Biochemist: The target is a secreted Chitinophaga protein (a Por secretion system target), or possibly one domain of it: MDQWSFILVASQLAGIFSVGEKAYTIRQDGAYANRFEISVAGDKVRGPVILTVLNDQHIPVRIIPFEPSSFASAQKVQLTGLPSGKYIFNFSLTGKAGEKAFEIRQE

The starting nanobody, numbered sequentially along its chain, is: QVQLQESGGGLVQAGGSLRLSCAASGSISSMARVGWYRQAPGKQRELVAHSILGVVTYYADSVKGRFTISRDNAKNTVYLQMNSLKPEDTAVYYCNAIRLLRGDGVQHYWGQGTQVTVSS

The two are predicted to dock like this:
């Protein structure tokens, strides 16, 4: 197993992003495609945490700042009011950001 | 209601510099995000740079190390400093700002664009 094997496994089980960003995972709900759970690995989160959701033209449609201390547990996000389609999630943790695309479907 | 107006475009030789300005008619300090896009003839618009909540800064790979986004809240102005310009940077440049709305939504504001032409 290479340096990212355990993060890779978690990412693939739930459509989770950020293979190279072992400090966090984004899991899309299997039943509700507009619901996501964000977990941050490790003991504590320091500094600003921001989720930016961009459309396929890289225009932000949601900007969600989080209190760092709230990541003592997984954070749940539901993205209502967006047309069904592909979106880019940019998750910024302590000045480093990762990007991953998800298909959002509204019911 | 905020209106954005770009200025500072023009014709410049390759290797030169320009500073674009984006003046806002209202408070820019309340904007969660400021950004610059560009569109060359016959191409899709692309994100050049943005700054979100003063924490996240992004630059397209093609401009990293050459372009710098900044803002002056007292002057309600967003800037794009463009150094070491290349002919490939020729485009109309658009300023964008985003205010967070109550709930989950955002309000976008766009400028009309300013032409940048880099001659070889």
């Amino acid at each position: 197993m290479d340096q990212w094997s355990f993060i890779l496994v978690a990412s693939q089980l739930a459509g989770i992003f950020s293979v190279g960003e072992k400090a966090y995972t984004i899991r899309q709900d299997g039943a509700y495609a507009n619901r996501f759970e964000i977990s941050v690995a490790g003991d504590k989160v320091r500094g600003p945490v921001i989720l930016t959701v961009l459309n396929d033209q890289h225009i932000p449609v949601r900007i969600i700042p989080f209190e760092p201390s709230s990541f003592a547990s997984a954070q749940k996000v539901q993205l209502t009011g967006l047309p069904s389609g592909k979106y880019i999630f940019n998750f910024s943790l302590t000045g480093k950001a990762g990007e991953k695309a998800f298909e959002i479907r509204q019911e | 209601q905020v209106q954005l107006q770009e200025s500072g475009g023009g014709l410049v030789q390759a290797g030169g510099s320009l500073r674009l300005s984006c003046a806002a008619s209202g408070s820019i300090s309340s904007m969660a995000r400021v950004g610059w896009y560009r569109q060359a003839p016959g191409k899709q618009r692309e994100l050049v740079a943005h700054s979100i909540l003063g924490v996240v800064t992004y630059y397209a790979d093609s401009v990293k190390g050459r372009f710098t986004i900044s803002r002056d809240n007292a002057k309600n102005t967003v800037y794009l400093q463009m150094n070491s310009l290349k002919p490939e940077d020729t485009a109309v440049y658009y300023c964008n700002a985003i205010r967070l709305l109550r709930g989950d939504g955002v309000q976008h504001y766009w400028g009309q664009g300013t032409q940048v032409t880099v001659s070889s």

All structures and changes in binding here are predictions, not measurements.

What do V55P, I98W and D104Y do to the nanobody?

Structural biologist: The modelled interaction gets much weaker, so the starting design remains the parent. There, Val55 in CDR2 rests on target Pro48 and Ile50, while in CDR3 Ile98 meets target Pro60 and Asp104 meets target Arg62. The mutant has no reliable pose to show which mutation matters.

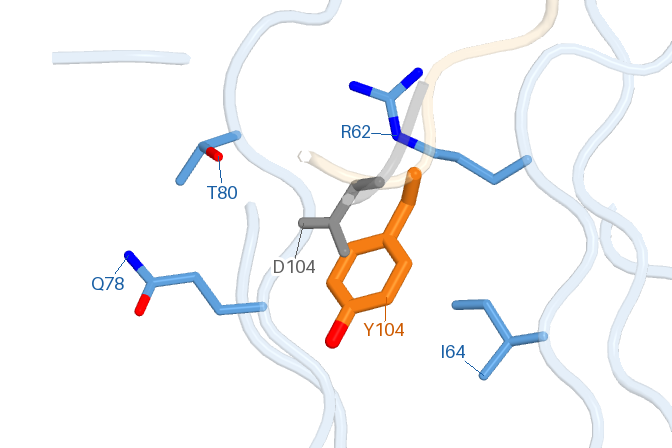
D104Y, overlaid on the parent's pose near target Arg62 and Ile64, with the old side chain gray, the new one orange and target residues blue. Dashes in these pictures mark polar contacts in a single prediction; a bond that most other predictions lack is treated as absent in the text.

Biochemist: What about A32F, V55I and D104L?

Structural biologist: The modelled interaction holds about level, and the parent stays. Phe32 in CDR1 reaches target Ile50, Ile63 and Pro65, and Leu104 forms a backbone hydrogen bond with target Ile63. But the pose shifts, and framework Tyr37 loses its hydrogen bond to target His58, so gains and losses may cancel.

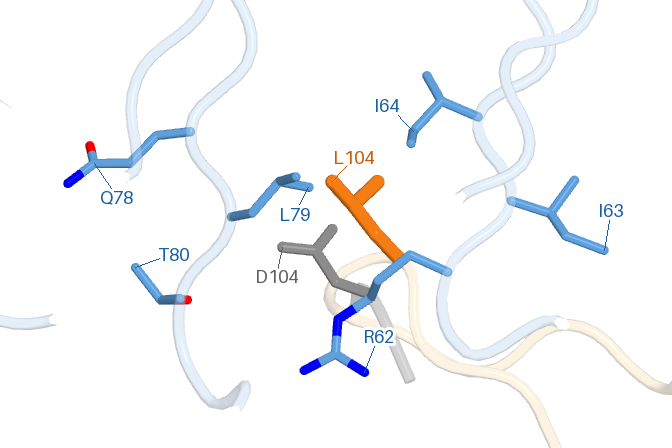
D104L near target Arg62, Ile63 and Ile64.

Biochemist: And I52V, I98L and L100V?

Structural biologist: These greatly weaken the modelled interaction. The parent's Ile52 in CDR2 and Leu100 in CDR3 both lean on target Ile63. Shortening both might uncover that hydrophobic side chain, but no dependable pose emerges to confirm it.

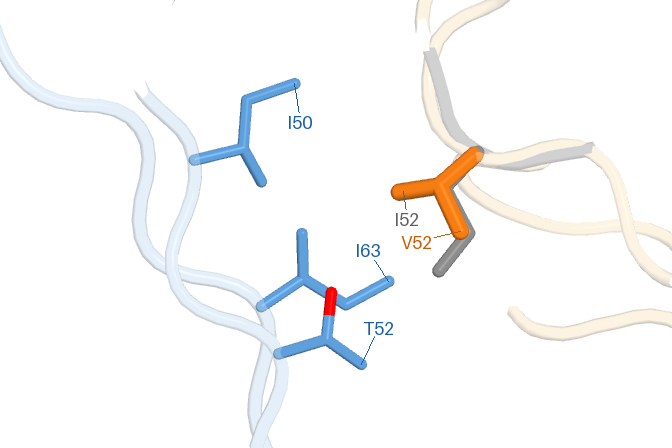
I52V near target Ile50, Thr52 and Ile63.

Biochemist: How do L53I, V55A and D104E fare?

Structural biologist: Again the modelled interaction is far weaker, and the pose uncertain. Leu53 and Val55 in CDR2 both cover target Ile50 in the parent, so reshaping one and trimming the other could loosen that packing.

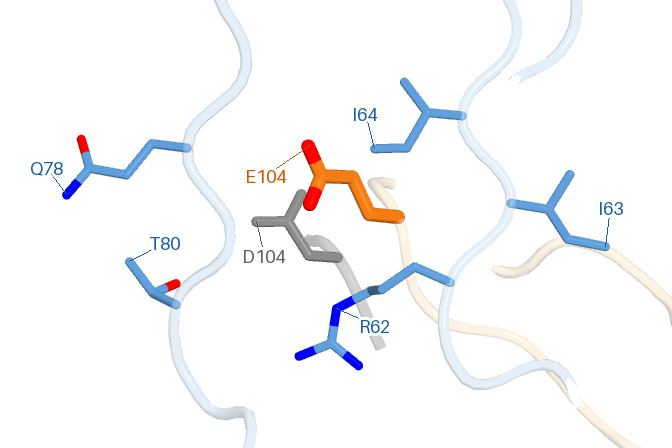
D104E near target Arg62, Ile63 and Ile64.

Biochemist: What happens with R33L, I98V and D104G?

Structural biologist: The modelled interaction gets stronger, making this the new parent. Leu33 in CDR1 keeps arginine's contact with target Pro60 and adds Ile63, plausibly a better match for that nonpolar surface. Val98 recedes, while Gly104 trades contact with target Arg62 for a backbone hydrogen bond to Ile63. Any of the three may contribute.

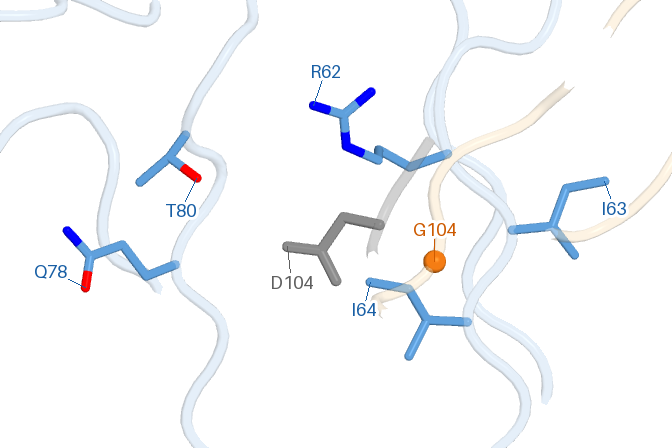
D104G near target Arg62, Ile63 and Ile64.

Biochemist: And V55I with H108N?

Structural biologist: There is no real change in the modelled interaction, so neither is kept. Ile55 holds target Pro48 but loses Ile50. Asn108 in CDR3 gives up histidine's packing yet retains the hydrogen bond to target Pro60's backbone, which may be the more useful contact.

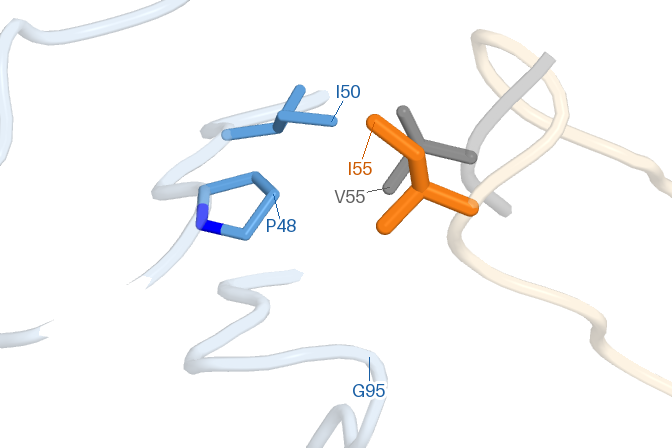
V55I near target Pro48, Ile50 and Gly95.

Biochemist: What comes of L33I, L53F and Y58W?

Structural biologist: A stronger modelled interaction, and all three carry forward. Ile33 keeps leucine's contacts, and Trp58 in CDR2 only grazes target Glu99. Phe53 spans target Ile50 and Ile63, where leucine reached just Ile50. That broader hydrophobic cover is a plausible cause, though it isn't isolated.

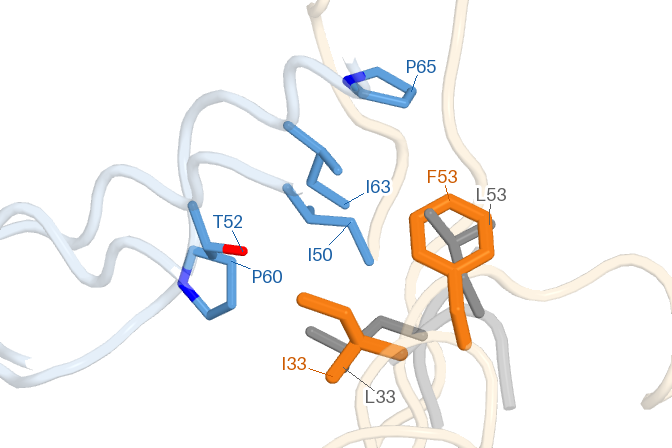
L33I and L53F near target Ile50, Pro60 and Ile63.

Biochemist: How about V98L, L100R and G104A?

Structural biologist: The modelled interaction weakens sharply. Leu98 and Ala104 both gain packing, but Arg100 loses leucine's contact with target Ile63, keeping only Pro65. A charged side chain probably suits that nonpolar patch poorly.

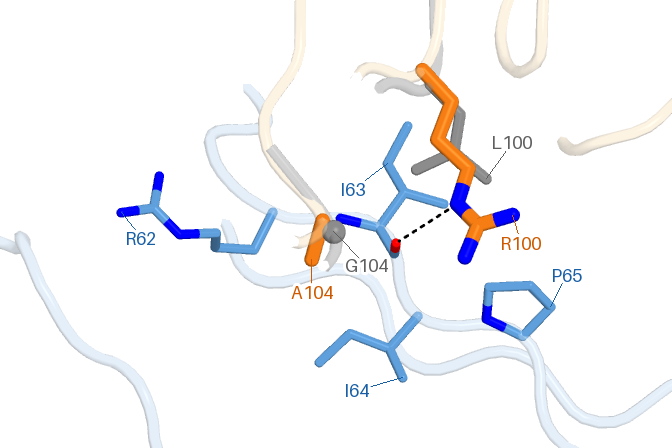
G104A and L100R near target Arg62, Ile63, Ile64 and Pro65.

Biochemist: And F53L, W58F and G104D?

Structural biologist: Together they weaken the modelled interaction. Although Phe58 settles against target Glu99, the two reversions each drop a link to target Ile63: the packing from 53 and the backbone hydrogen bond from 104.

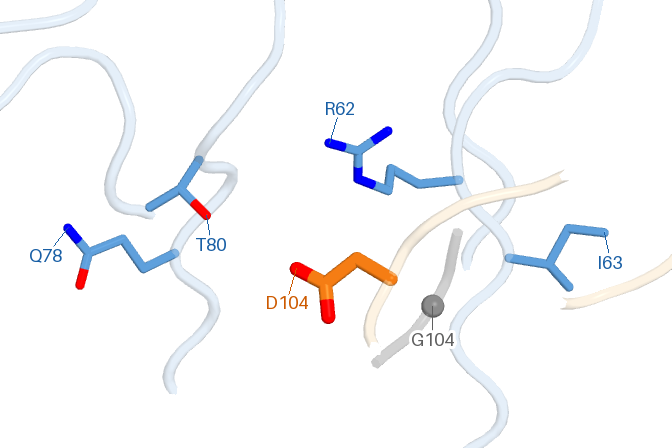
G104D near target Arg62 and Ile63.

Biochemist: What do I33M, L100S and G105N do?

Structural biologist: The modelled interaction becomes much weaker. Met33 loses target Ile63, and small, polar Ser100 scarcely reaches it and misses Pro65. Asn105 in CDR3 gains a hydrogen bond to target Arg62, apparently too little compensation.

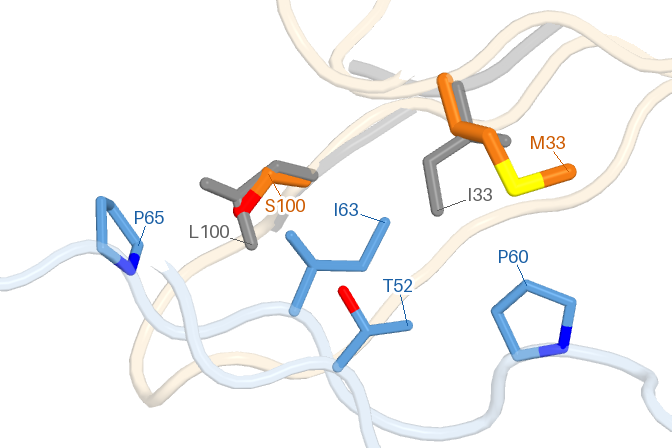
I33M and L100S near target Pro60, Ile63 and Pro65.

Biochemist: What about W58S and G105E?

Structural biologist: This pair strengthens the modelled interaction and becomes the parent. Ser58 makes no lasting contact, and Glu105, like the glycine before it, only brushes target Arg62. Opposite charges might help, and the binder's Val56 gains target Lys96, but the contacts offer no clear explanation.

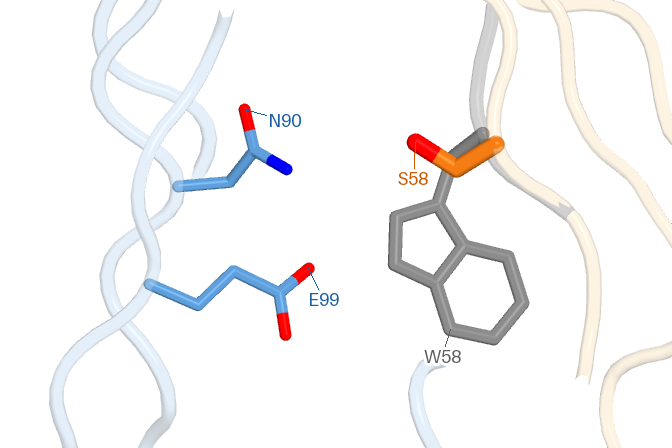
W58S near target Asn90 and Glu99.

Biochemist: And I33Y, I52L and V98A?

Structural biologist: The modelled interaction is weaker. Leu52 picks up target Ile63, but Tyr33 loses it and Ala98 falls out of reach of the target. Tyrosine may fit less well than isoleucine between target Pro60 and Ile63.

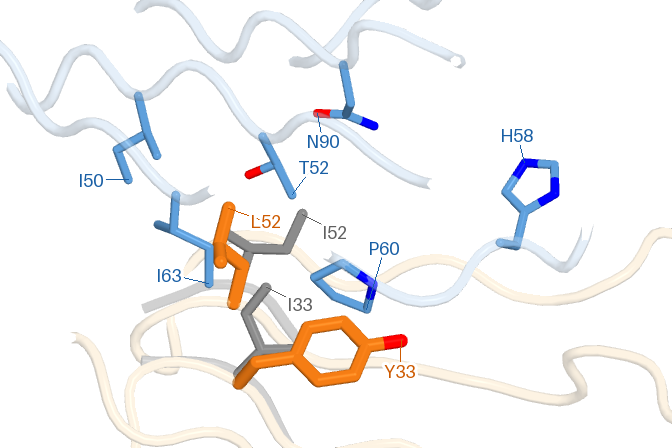
I33Y and I52L near target Ile50, Pro60 and Ile63.

Biochemist: How do A32L, F53P and V106T turn out?

Structural biologist: They leave the modelled interaction far weaker. Leu32 meets target Ile63, and Thr106 in CDR3 keeps valine's packing while adding a hydrogen bond to target Pro60's backbone. Pro53, however, loses both target isoleucines and may distort CDR2, making it the likeliest cause.

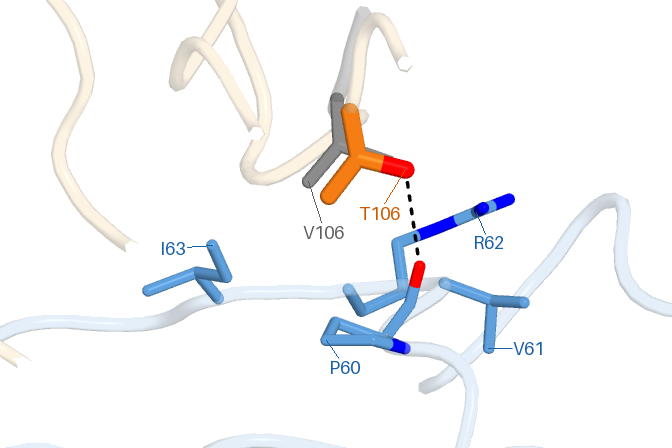
V106T near target Pro60, Val61, Arg62 and Ile63.

Biochemist: What about A32P with F53L?

Structural biologist: The modelled interaction weakens. Leu53 lies on target Pro48 and Ile50 and no longer reaches Ile63. Pro32 does contact that residue, but seemingly cannot stand in for the aromatic ring.

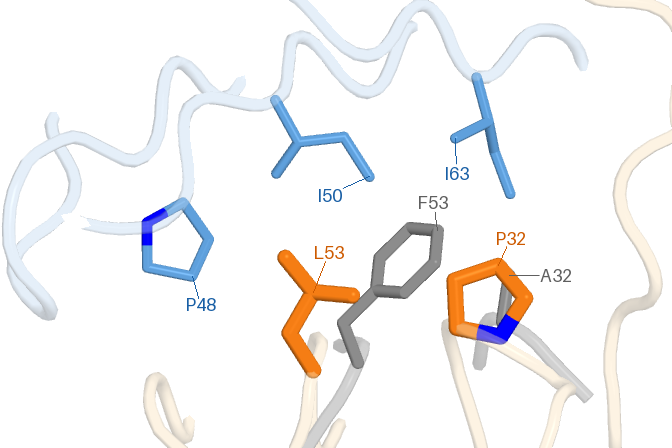
F53L and A32P near target Pro48, Ile50 and Ile63.

Biochemist: And I52V, V98L and G104Q?

Structural biologist: A much weaker modelled interaction results. Val52 still meets target Ile50, Leu98 meets target Pro60, and Gln104 keeps the backbone hydrogen bond while adding target Arg62 and Ile64. The binder's Val56 loses target Lys96, but the contacts hardly account for so large a drop.

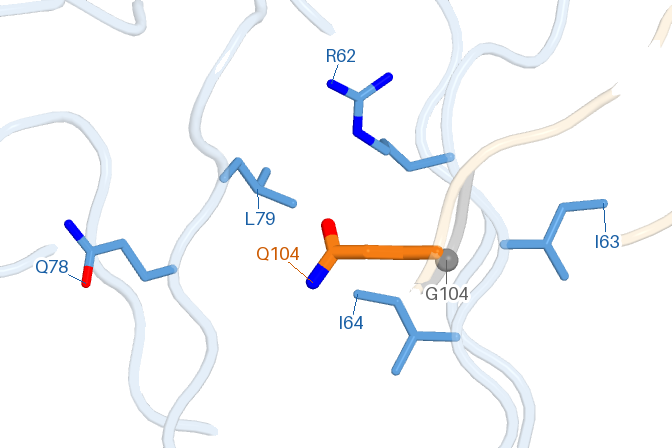
G104Q near target Arg62, Ile63 and Ile64.

Biochemist: What do I52M and H108F give?

Structural biologist: The modelled interaction gets far weaker. Met52 leaves target Ile50 for Asn90. Phe108 packs more widely, on target Ile59, Pro60 and Val61, but its ring cannot hydrogen bond to Pro60's backbone as histidine and asparagine do. Either loss could matter.

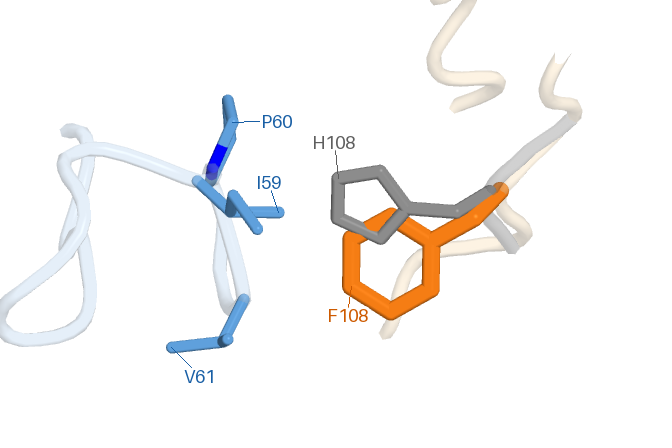
H108F near target Ile59, Pro60 and Val61, with the parent overlaid on the mutant's pose.

Biochemist: And I52V with F53N?

Structural biologist: That weakens the modelled interaction. Val52 has no persistent contact here, and polar Asn53 only skims target Ile50, so CDR2 probably covers too little of the hydrophobic patch.

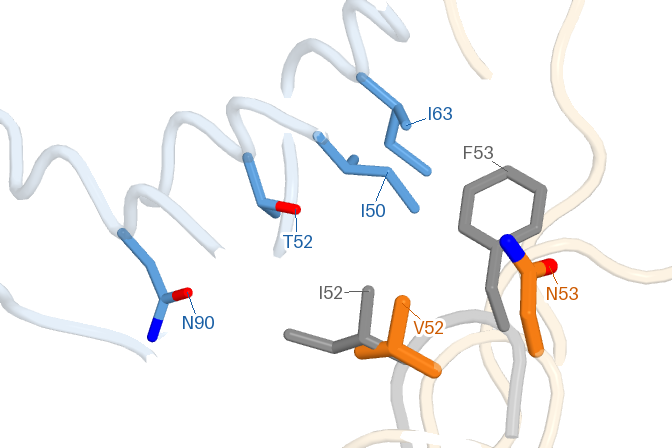
F53N and I52V near target Ile50, Thr52 and Ile63.

Biochemist: How about I33N, L100Y and H108N?

Structural biologist: The modelled interaction comes out weaker. Tyr100 retains leucine's contacts and Asn108 keeps its hydrogen bond, but Asn33 and Asn108 both stop packing against target Pro60. The binder's Val56 also loses target Gly95 and Lys96. Thinner nonpolar contact may be responsible.

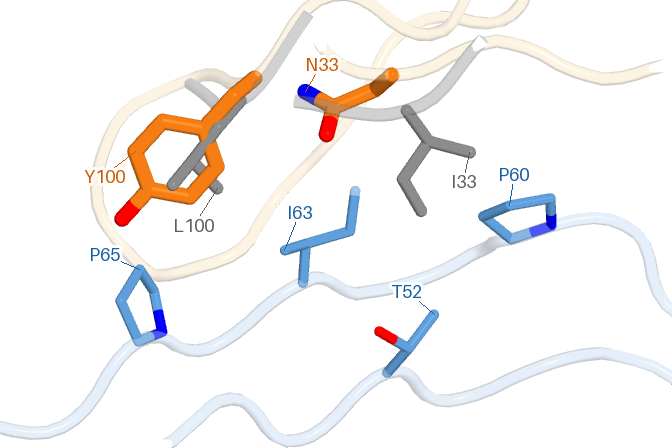
L100Y and I33N near target Pro60, Ile63 and Pro65.

Biochemist: And F53V with G104L?

Structural biologist: These also weaken the modelled interaction. Leu104 preserves the backbone hydrogen bond and adds target Ile64, but Val53 appears too short to reach either Ile50 or Ile63 on the target.

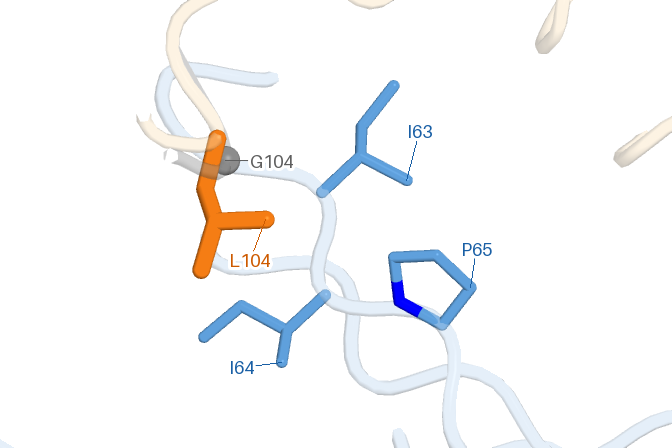
G104L near target Ile63, Ile64 and Pro65.

Biochemist: Which design is best overall?

Structural biologist: The parent formed by W58S and G105E. It has a confidently predicted interface and a far stronger modelled interaction than the start, from which it differs by R33I, L53F, Y58S, I98V, D104G and G105E. Its sequence is: QVQLQESGGGLVQAGGSLRLSCAASGSISSMAIVGWYRQAPGKQRELVAHSIFGVVTSYADSVKGRFTISRDNAKNTVYLQMNSLKPEDTAVYYCNAVRLLRGGEVQHYWGQGTQVTVSS

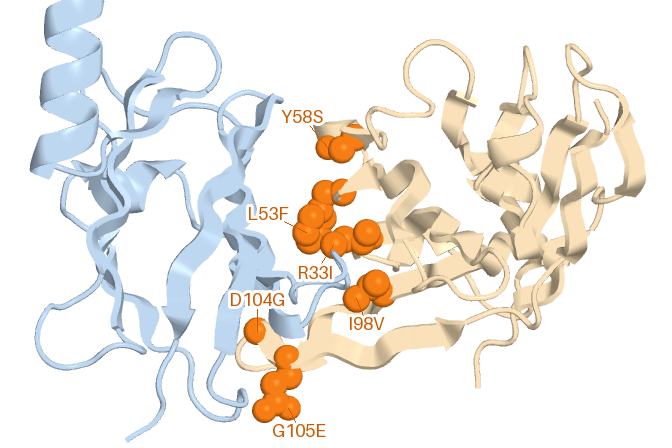
The final complex, with the target pale blue, the binder pale orange and side chains that differ from the start as orange spheres.

Biochemist: So what does this target want from a binder?

Structural biologist: The predictions favor hydrophobic cover of target Ile63 and its neighbors Ile50, Pro60 and Pro65. On the binder, that means isoleucine or leucine at 33, isoleucine at 52, phenylalanine at 53, leucine at 100 and valine at 106.

They also favor hydrogen bonds to the target's backbone: from Tyr37 to His58, from Gly104 to Ile63, and from His108, or perhaps asparagine, to Pro60. Around these, the binder's Leu47 and Trp110 rest on target His58 and Ile59, and Val55 and Val56 share the stretch from target Gly95 to Ala97.

Since mutations always come in groups, each preference is an inference. With that caution, the predictions argue against shrinking 52 or 53, polar or charged residues at 33, serine or arginine at 100, and a side chain at 108 that cannot hydrogen bond. They also favor keeping 104 as glycine, because no mutant that replaces it improves, even when it adds packing.